The target is the hydrogenase expression/formation protein HypC from Pseudomonadota.

Target sequence: MCLAVPSQVVAVGEGTAVVEAFGRRREVSLLLLDAPVVPGDYVLVQAGGFAYEKVEPKRAREALAEIEALLGEGGEAPDGAVGW

Starting binder sequence: SPHYSKETIEFINAIIAFAEEFAERFGLRLVSIIPRRNSVLFTVENKKGKRLRVAIEKAGFIHVLVGVEVYTFPYDPERPEDAQEEIARIFNQ

Predicted starting complex, target first:
């Protein structure tokens, strides 16, 4: 089972953003995202480092809670892997 | 609308033409075109309602998003039909 891990936008550059999930920051591409983002927004990032979906905060909290429940089973956090 | 250089406007117009030709050639609906300073993003839809997003950079790369998978390959502007065929192959996987 693959879970999409929401990442919170920390900073926006030209065609890129710095995002954070589980205390880790990374730079991701916005080239394939069809909506604008600002710091505080949540995005889903696929394995190649492209943001592909902007996520509502409530939906992001629910997804993060689901991942935290799986970590309670002894697992490690996914690398922002996409879902289904 | 941002002010773009002549070179940027020429790039954007070339990619708009590319997207229109691609959609017509493969019987797709061109849903949107979002020009940016260093890239153009466009979206097409097939008759089943499946969508594909394509970003073409001024730096010469094409990125294709279908579902959650991204395919990246170089764009040769002298052979646009070859790029269109590759995008169509990716869409039809």
């Amino acid at each position: 089972m693959c879970l999409a891990v929401p990442s919170q936008v920390v900073a926006v550059g030209e065609g890129t953003a710095v995002v954070e999930a589980f205390g880790r920051r990374r730079e991701v591409s916005l080239l394939l995202l069809d909506a604008p983002v600002v710091p505080g927004d949540y995005v889903l990032v696929q394995a190649g480092g492209f943001a592909y979906e902007k996520v509502e905060p409530k939906r992001a909290r629910e997804a993060l809670a689901e991942i935290e429940a799986l970590l309670g089973e002894g697992g490690e956090a996914p690398d922002g892997a996409v879902g289904w | 609308s941002p002010h773009y250089s002549k070179e940027t406007i020429e790039f954007i117009n070339a990619i708009i033409a590319f997207a229109e030709e691609f959609a017509e050639r493969f019987g797709l609906r061109l849903v949107s075109i979002i020009p940016r300073r260093n890239s153009v993003l466009f979206t097409v839809e097939n008759k089943k309602g499946k969508r594909l997003r394509v970003a073409i950079e001024k730096a010469g790369f094409i990125h294709v998003l279908v579902g959650v998978e991204v395919y990246t390959f170089p764009y040769d502007p002298e052979r646009p039909e070859d790029a269109q065929e590759e995008i169509a192959r990716i869409f039809n996987q």

All structures and outcomes here come from computational prediction, and none was measured in a laboratory.

## Variant 1

The binder substitutions L41V and R53K were predicted to weaken binding greatly. Leu41 had packed against the target's Leu32 and Asp34, whereas the shorter valine reached only Leu32. Lys53 preserved arginine's salt bridge to target Asp34 and its hydrogen bond to the Tyr52 backbone, but lost the one to the Leu32 backbone. Arginine's branched tip can bridge more partners than lysine's single amine, which may have mattered. The starting design remained the current lead.

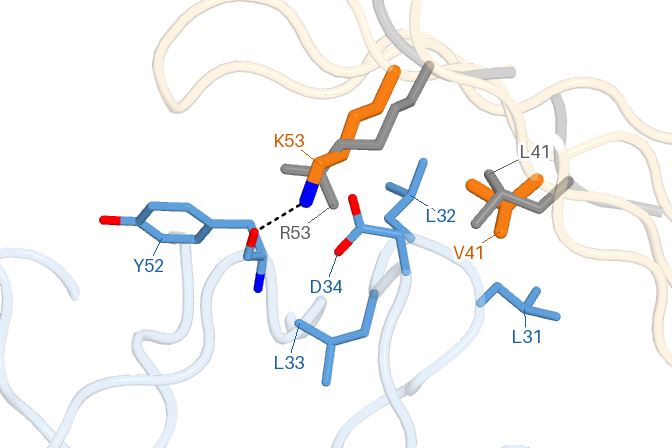
R53K and L41V near target Leu32, Asp34 and Tyr52, with old side chains gray, new ones orange and target residues blue. Dashes in these pictures mark polar contacts in a single prediction; the description keeps to bonds found in a majority of the models.

## Variant 2

With A17R and V68I, predicted affinity increased. Binder position 17, in the first helix, made no steady target contact before or after. In a binder loop, Val68 had packed against the target's Tyr52 and Val82; Ile68 kept Tyr52, let go of Val82 and formed a backbone hydrogen bond with target Gln46. That bond is a plausible source of the gain, though neither substitution was tested alone. Both were carried forward in the new lead.

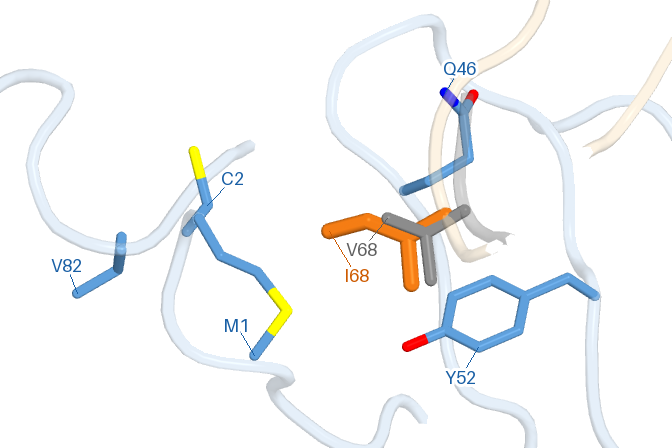
V68I with target Gln46, Tyr52 and Val82.

## Variant 3

T72S and E81G left predicted affinity essentially unchanged. Neither original binder residue held a steady contact with the target. Ser72, on the fifth strand, merely grazed target Phe50, and Gly81, in the second helix, made no lasting contact. The current lead was kept.

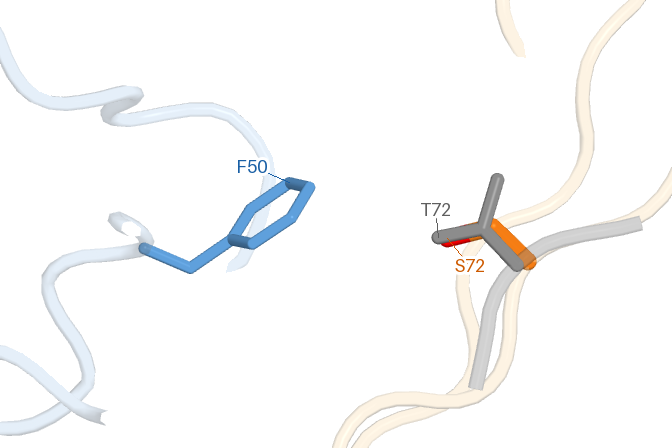
T72S beside target Phe50.

## Variant 4

Combining L41F with V54K was computed to be highly unfavorable. The binder's Leu41 had rested on target Leu32 and Asp34, while Val54 only brushed Leu32. No reliable binding pose emerged, so the new contacts are unknown. Phenylalanine may have fitted poorly, or lysine's charge may have disturbed the third strand.

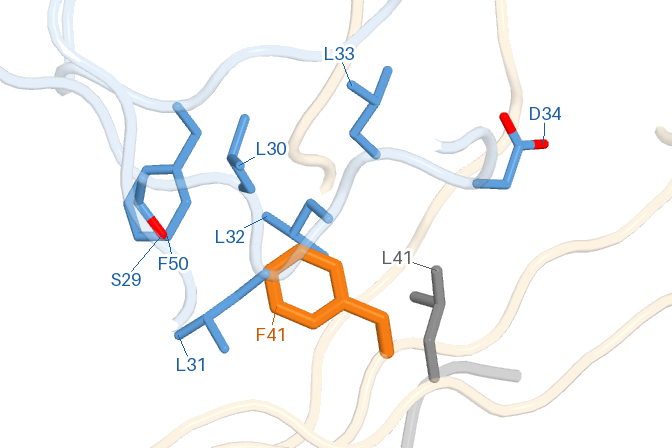
L41F, overlaid on the lead's pose, near target Leu32 and Asp34.

## Variant 5

The predicted effect of E10R, T72S and E81G was neutral. This repeated variant 3 with an added charge reversal in the binder's first helix, where neither Glu10 nor Arg10 steadily touched the target. Ser72 again skimmed target Phe50. The charge at position 10 appeared to matter little, and nothing was carried forward.

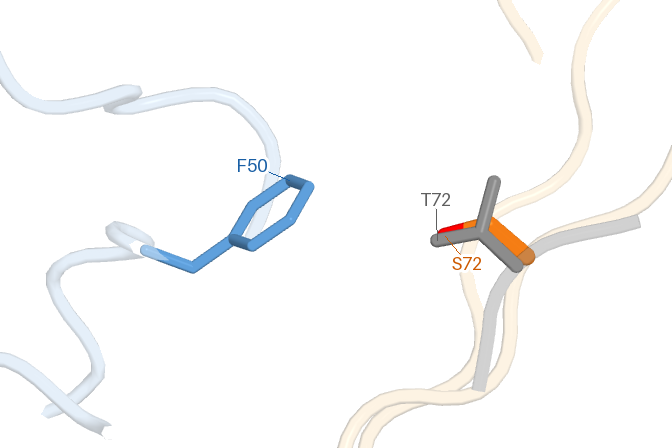
T72S next to target Phe50.

## Variant 6

Predicted affinity fell sharply with R36E and L41I. On the binder's first strand, Arg36 had hydrogen bonded to the backbone of target Leu31 and Leu33. Glutamate cannot donate such bonds to backbone carbonyls, and it made no steady contact. Ile41 exchanged leucine's packing on target Leu32 and Asp34 for glancing contacts with Leu31 and Leu33, and binder Ala55 lost its packing on Leu31. Either substitution could have loosened the hold on this loop.

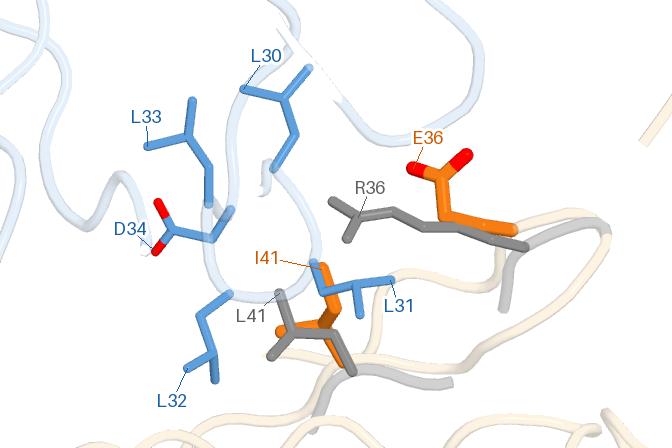
L41I and R36E along target Leu30 to Asp34.

## Variant 7

V44F, R53K and I68G together were predicted to weaken binding severely. Binder position 44 had no steady target contact with either residue. Lys53 again kept the links to target Asp34 and Tyr52 but missed the Leu32 backbone. Gly68, flexible and without a side chain, barely reached target Gln46 and Tyr52, where isoleucine had supplied a backbone hydrogen bond and packing. These losses probably added up.

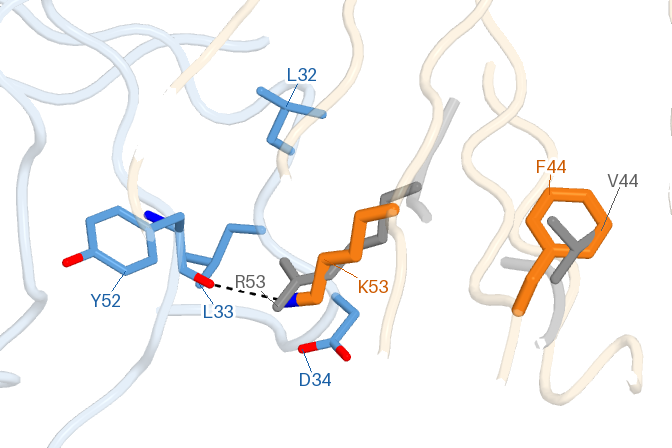
R53K and V44F, with target Leu32, Asp34 and Tyr52.

## Variant 8

For I12V and I34K, the predicted effect was negative. Binder position 12 stayed off the interface. The binder's Ile34 had packed against the target's Asp34, and lysine replaced that packing with a hydrogen bond to its backbone. A positive charge near aspartate looks attractive, yet no salt bridge appeared. Lost packing may explain the decline, although an effect of Val12 on the binder's fold cannot be excluded.

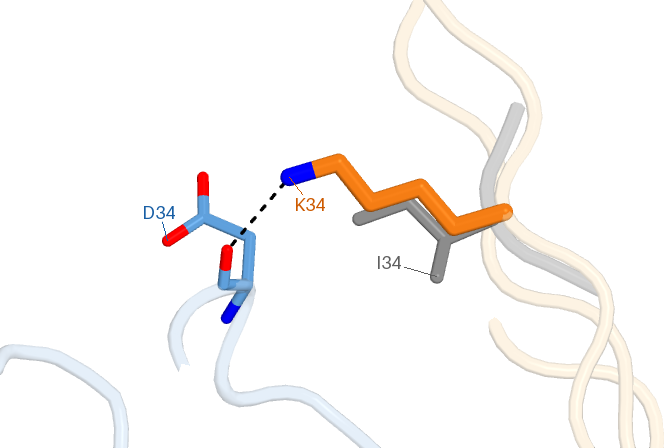
Binder substitution I34K beside target Asp34.

## Variant 9

L41N, R53K and E57L brought a large decrease in predicted affinity. Binder Leu41 and Arg53 had both engaged target Leu32 and Asp34, and Glu57 had packed on Leu31. The variant could not be placed on the target with confidence. Polar asparagine seems a poor partner for a leucine side chain, but its share of the loss is unknown.

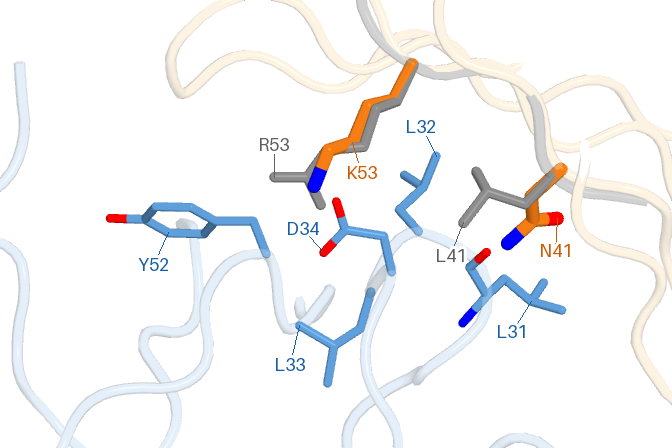
R53K and L41N, overlaid on the lead's pose, near target Leu32, Asp34 and Tyr52.

## Variant 10

The pair A55F and H63L was computed to be strongly unfavorable. The binder's small Ala55 had nestled against target Leu31 and Leu32, while His63, on the fourth strand, packed on Leu32 and Phe50. No trustworthy pose was found. A phenyl ring may have crowded space suited to alanine's methyl group, and losing histidine's flat ring may also have contributed.

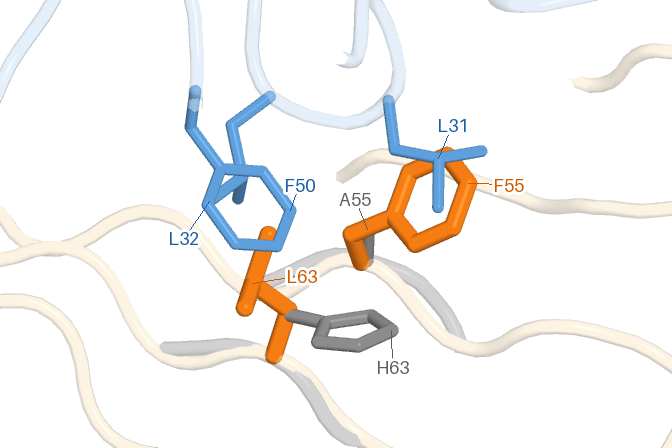
H63L and A55F, overlaid on the lead's pose, near target Leu31, Leu32 and Phe50.

## Variant 11

With R53V and I68V, predicted affinity dropped steeply, and the binding pose became uncertain. Valine at binder position 68 had been compatible with a defined interface in the starting design, so suspicion falls mainly on position 53. A short nonpolar side chain there cannot reproduce arginine's salt bridge to target Asp34 or its hydrogen bonds to the Leu32 and Tyr52 backbone.

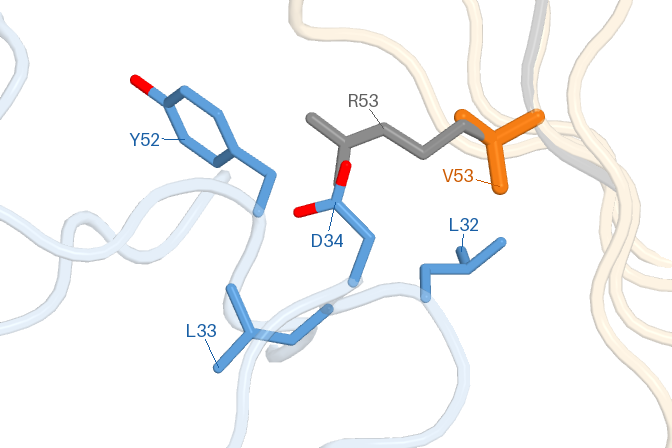
R53V, overlaid on the lead's pose, near target Leu32, Asp34 and Tyr52.

## Variant 12

R37K, R53Y and L65Y had a strongly negative predicted effect, and the binder adopted a different pose. Its loop residue 37 lost a faint contact with target Glu14. Tyr53 packed on target Tyr52 and bonded to its backbone, but gave up Leu32 and Asp34. Tyr65 kept leucine's contact with Tyr52, traded Leu32 for Gln46 and hydrogen bonded to the target's Ala47 backbone. The new contacts apparently could not compensate for those lost.

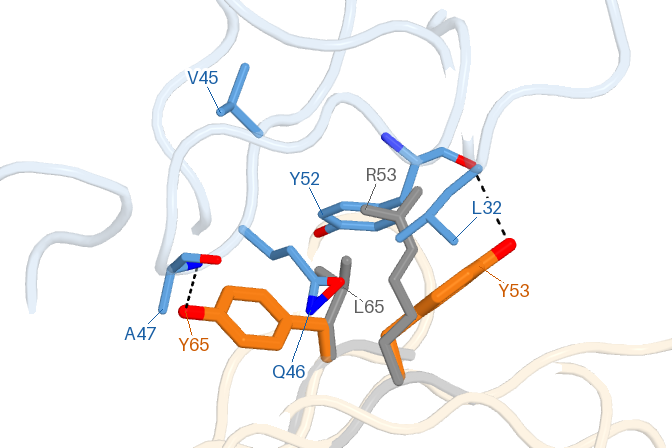
R53Y and L65Y near target Leu32, Gln46, Ala47 and Tyr52, with the old binder overlaid on the new pose.

## Variant 13

I34V, L41Y and V54L were predicted to weaken binding markedly. In the current lead, binder Ile34 and Leu41 both packed against target Asp34, Leu41 also met Leu32, and Val54 was marginal. As with the earlier aromatic residue at position 41, no dependable pose resulted. This suggests that a ring fits badly there, though both variants also altered position 54.

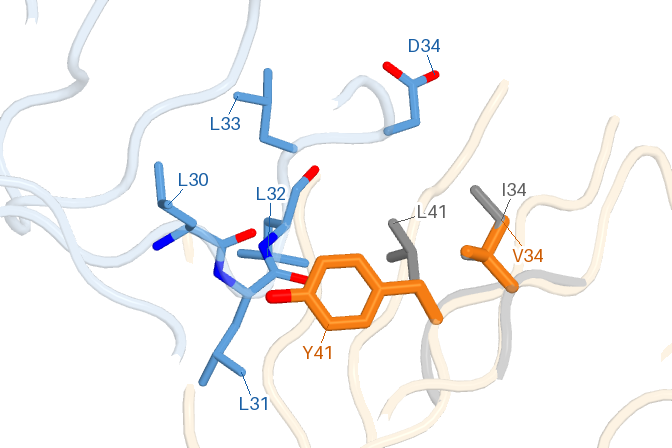
L41Y and I34V, overlaid on the lead's pose, along target Leu30 to Asp34.

## Variant 14

Predicted affinity decreased greatly with L65I and E69T, leaving no convincing pose. The binder's Leu65 had packed against both Leu32 and Tyr52 of the target, whereas Glu69 only grazed Gln46. Isoleucine is as large as leucine but branches closer to the backbone, so shape may matter at position 65. A role for Thr69 remains possible.

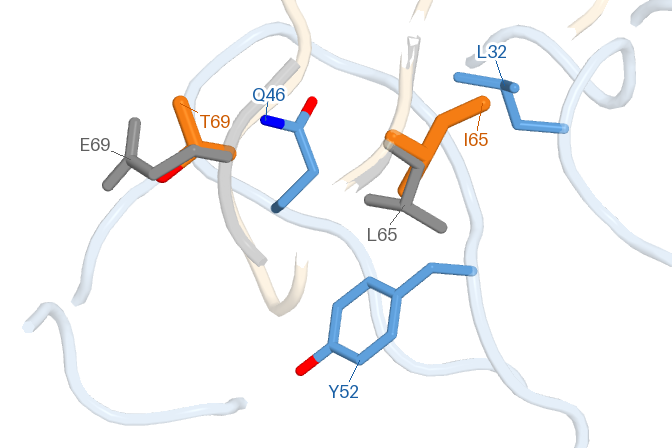
L65I and E69T, overlaid on the lead's pose, near target Leu32, Gln46 and Tyr52.

## Variant 15

E21S, L52M and A88I were computed to be favorable. These binder positions lie in the first helix, third strand and second helix, respectively, and none made steady target contact before or after. Binder Arg53, next to Met52, gained packing against target Leu32. A subtle adjustment of the fold is possible, but the contacts do not reveal which substitution helped. All three entered the current lead.

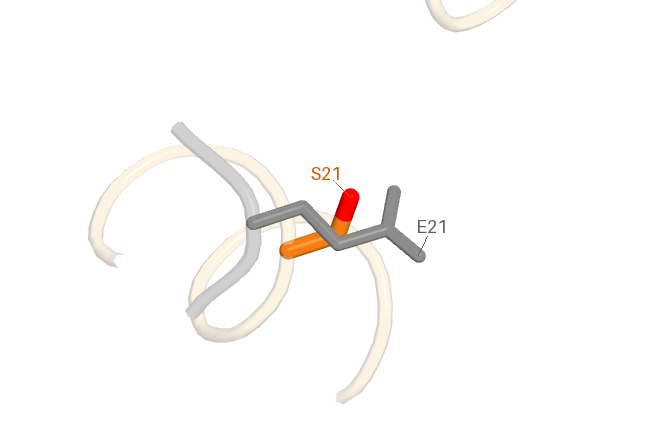
E21S, with no target residue close enough to be drawn.

## Variant 16

The predicted effect of L41Q, R53Y and L65H was severely negative. All three original binder residues had packed on target Leu32, and Arg53 also supplied the salt bridge to Asp34. The prediction settled on no clear pose, perhaps because two leucines became polar just as that positive charge disappeared.

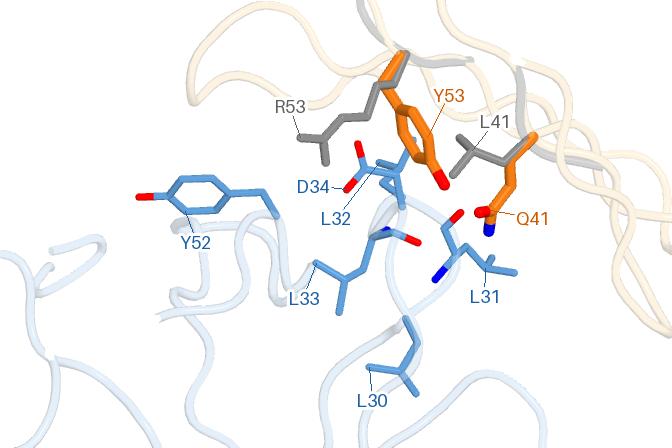
R53Y and L41Q, overlaid on the lead's pose, near target Leu32, Asp34 and Tyr52.

## Variant 17

L41T, R53E and V70F were predicted to weaken binding drastically, with no credible pose. Binder Val70 had fitted among target Leu32, Gln46 and Phe50, where phenylalanine may be too bulky. Glu53 would be expected to repel target Asp34, and Thr41 offers less nonpolar surface than leucine. Their separate contributions could not be resolved.

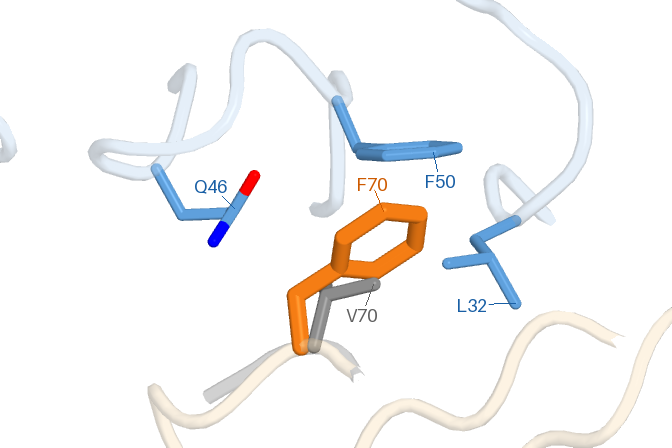
V70F, overlaid on the lead's pose, near target Leu32, Gln46 and Phe50.

## The final design

Variant 15 was the best overall, carrying A17R, E21S, L52M, V68I and A88I. Its interface was modelled with confidence, and its predicted affinity exceeded that of the starting design.

Final binder sequence: SPHYSKETIEFINAIIRFAESFAERFGLRLVSIIPRRNSVLFTVENKKGKRMRVAIEKAGFIHVLVGIEVYTFPYDPERPEDAQEEIIRIFNQ

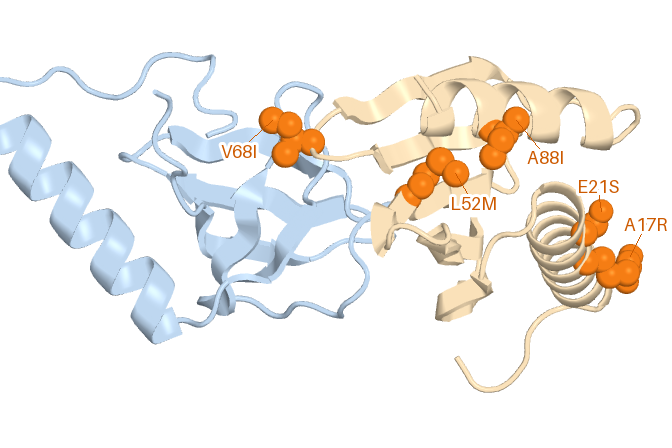
The final complex, with the target pale blue, the binder pale orange and side chains that differ from the start as orange spheres.

## What this target wants

The predictions favor a closely fitted, largely nonpolar surface around target Leu32, formed by binder Leu41, Ala55, His63, Leu65 and Val70. At its edges, binder Ile34 packs on target Asp34, Glu57 on Leu31, and Ile68 on Tyr52, with a backbone hydrogen bond to Gln46. Two binder arginines supply polar anchors: Arg36 bonds to the backbone of target Leu30, Leu31 and Leu33, while Arg53 bonds to the Leu32 and Tyr52 backbone and pairs with Asp34.

The predictions disfavor replacing either arginine, adding bulk at binder positions 55 or 70, and exchanging Leu41 or Leu65, even for similar side chains. Because substitutions came in groups, these are inferences, best supported by the repeated losses at positions 41 and 53. Both predicted gains left this core intact and changed only the interface's edge or positions away from it.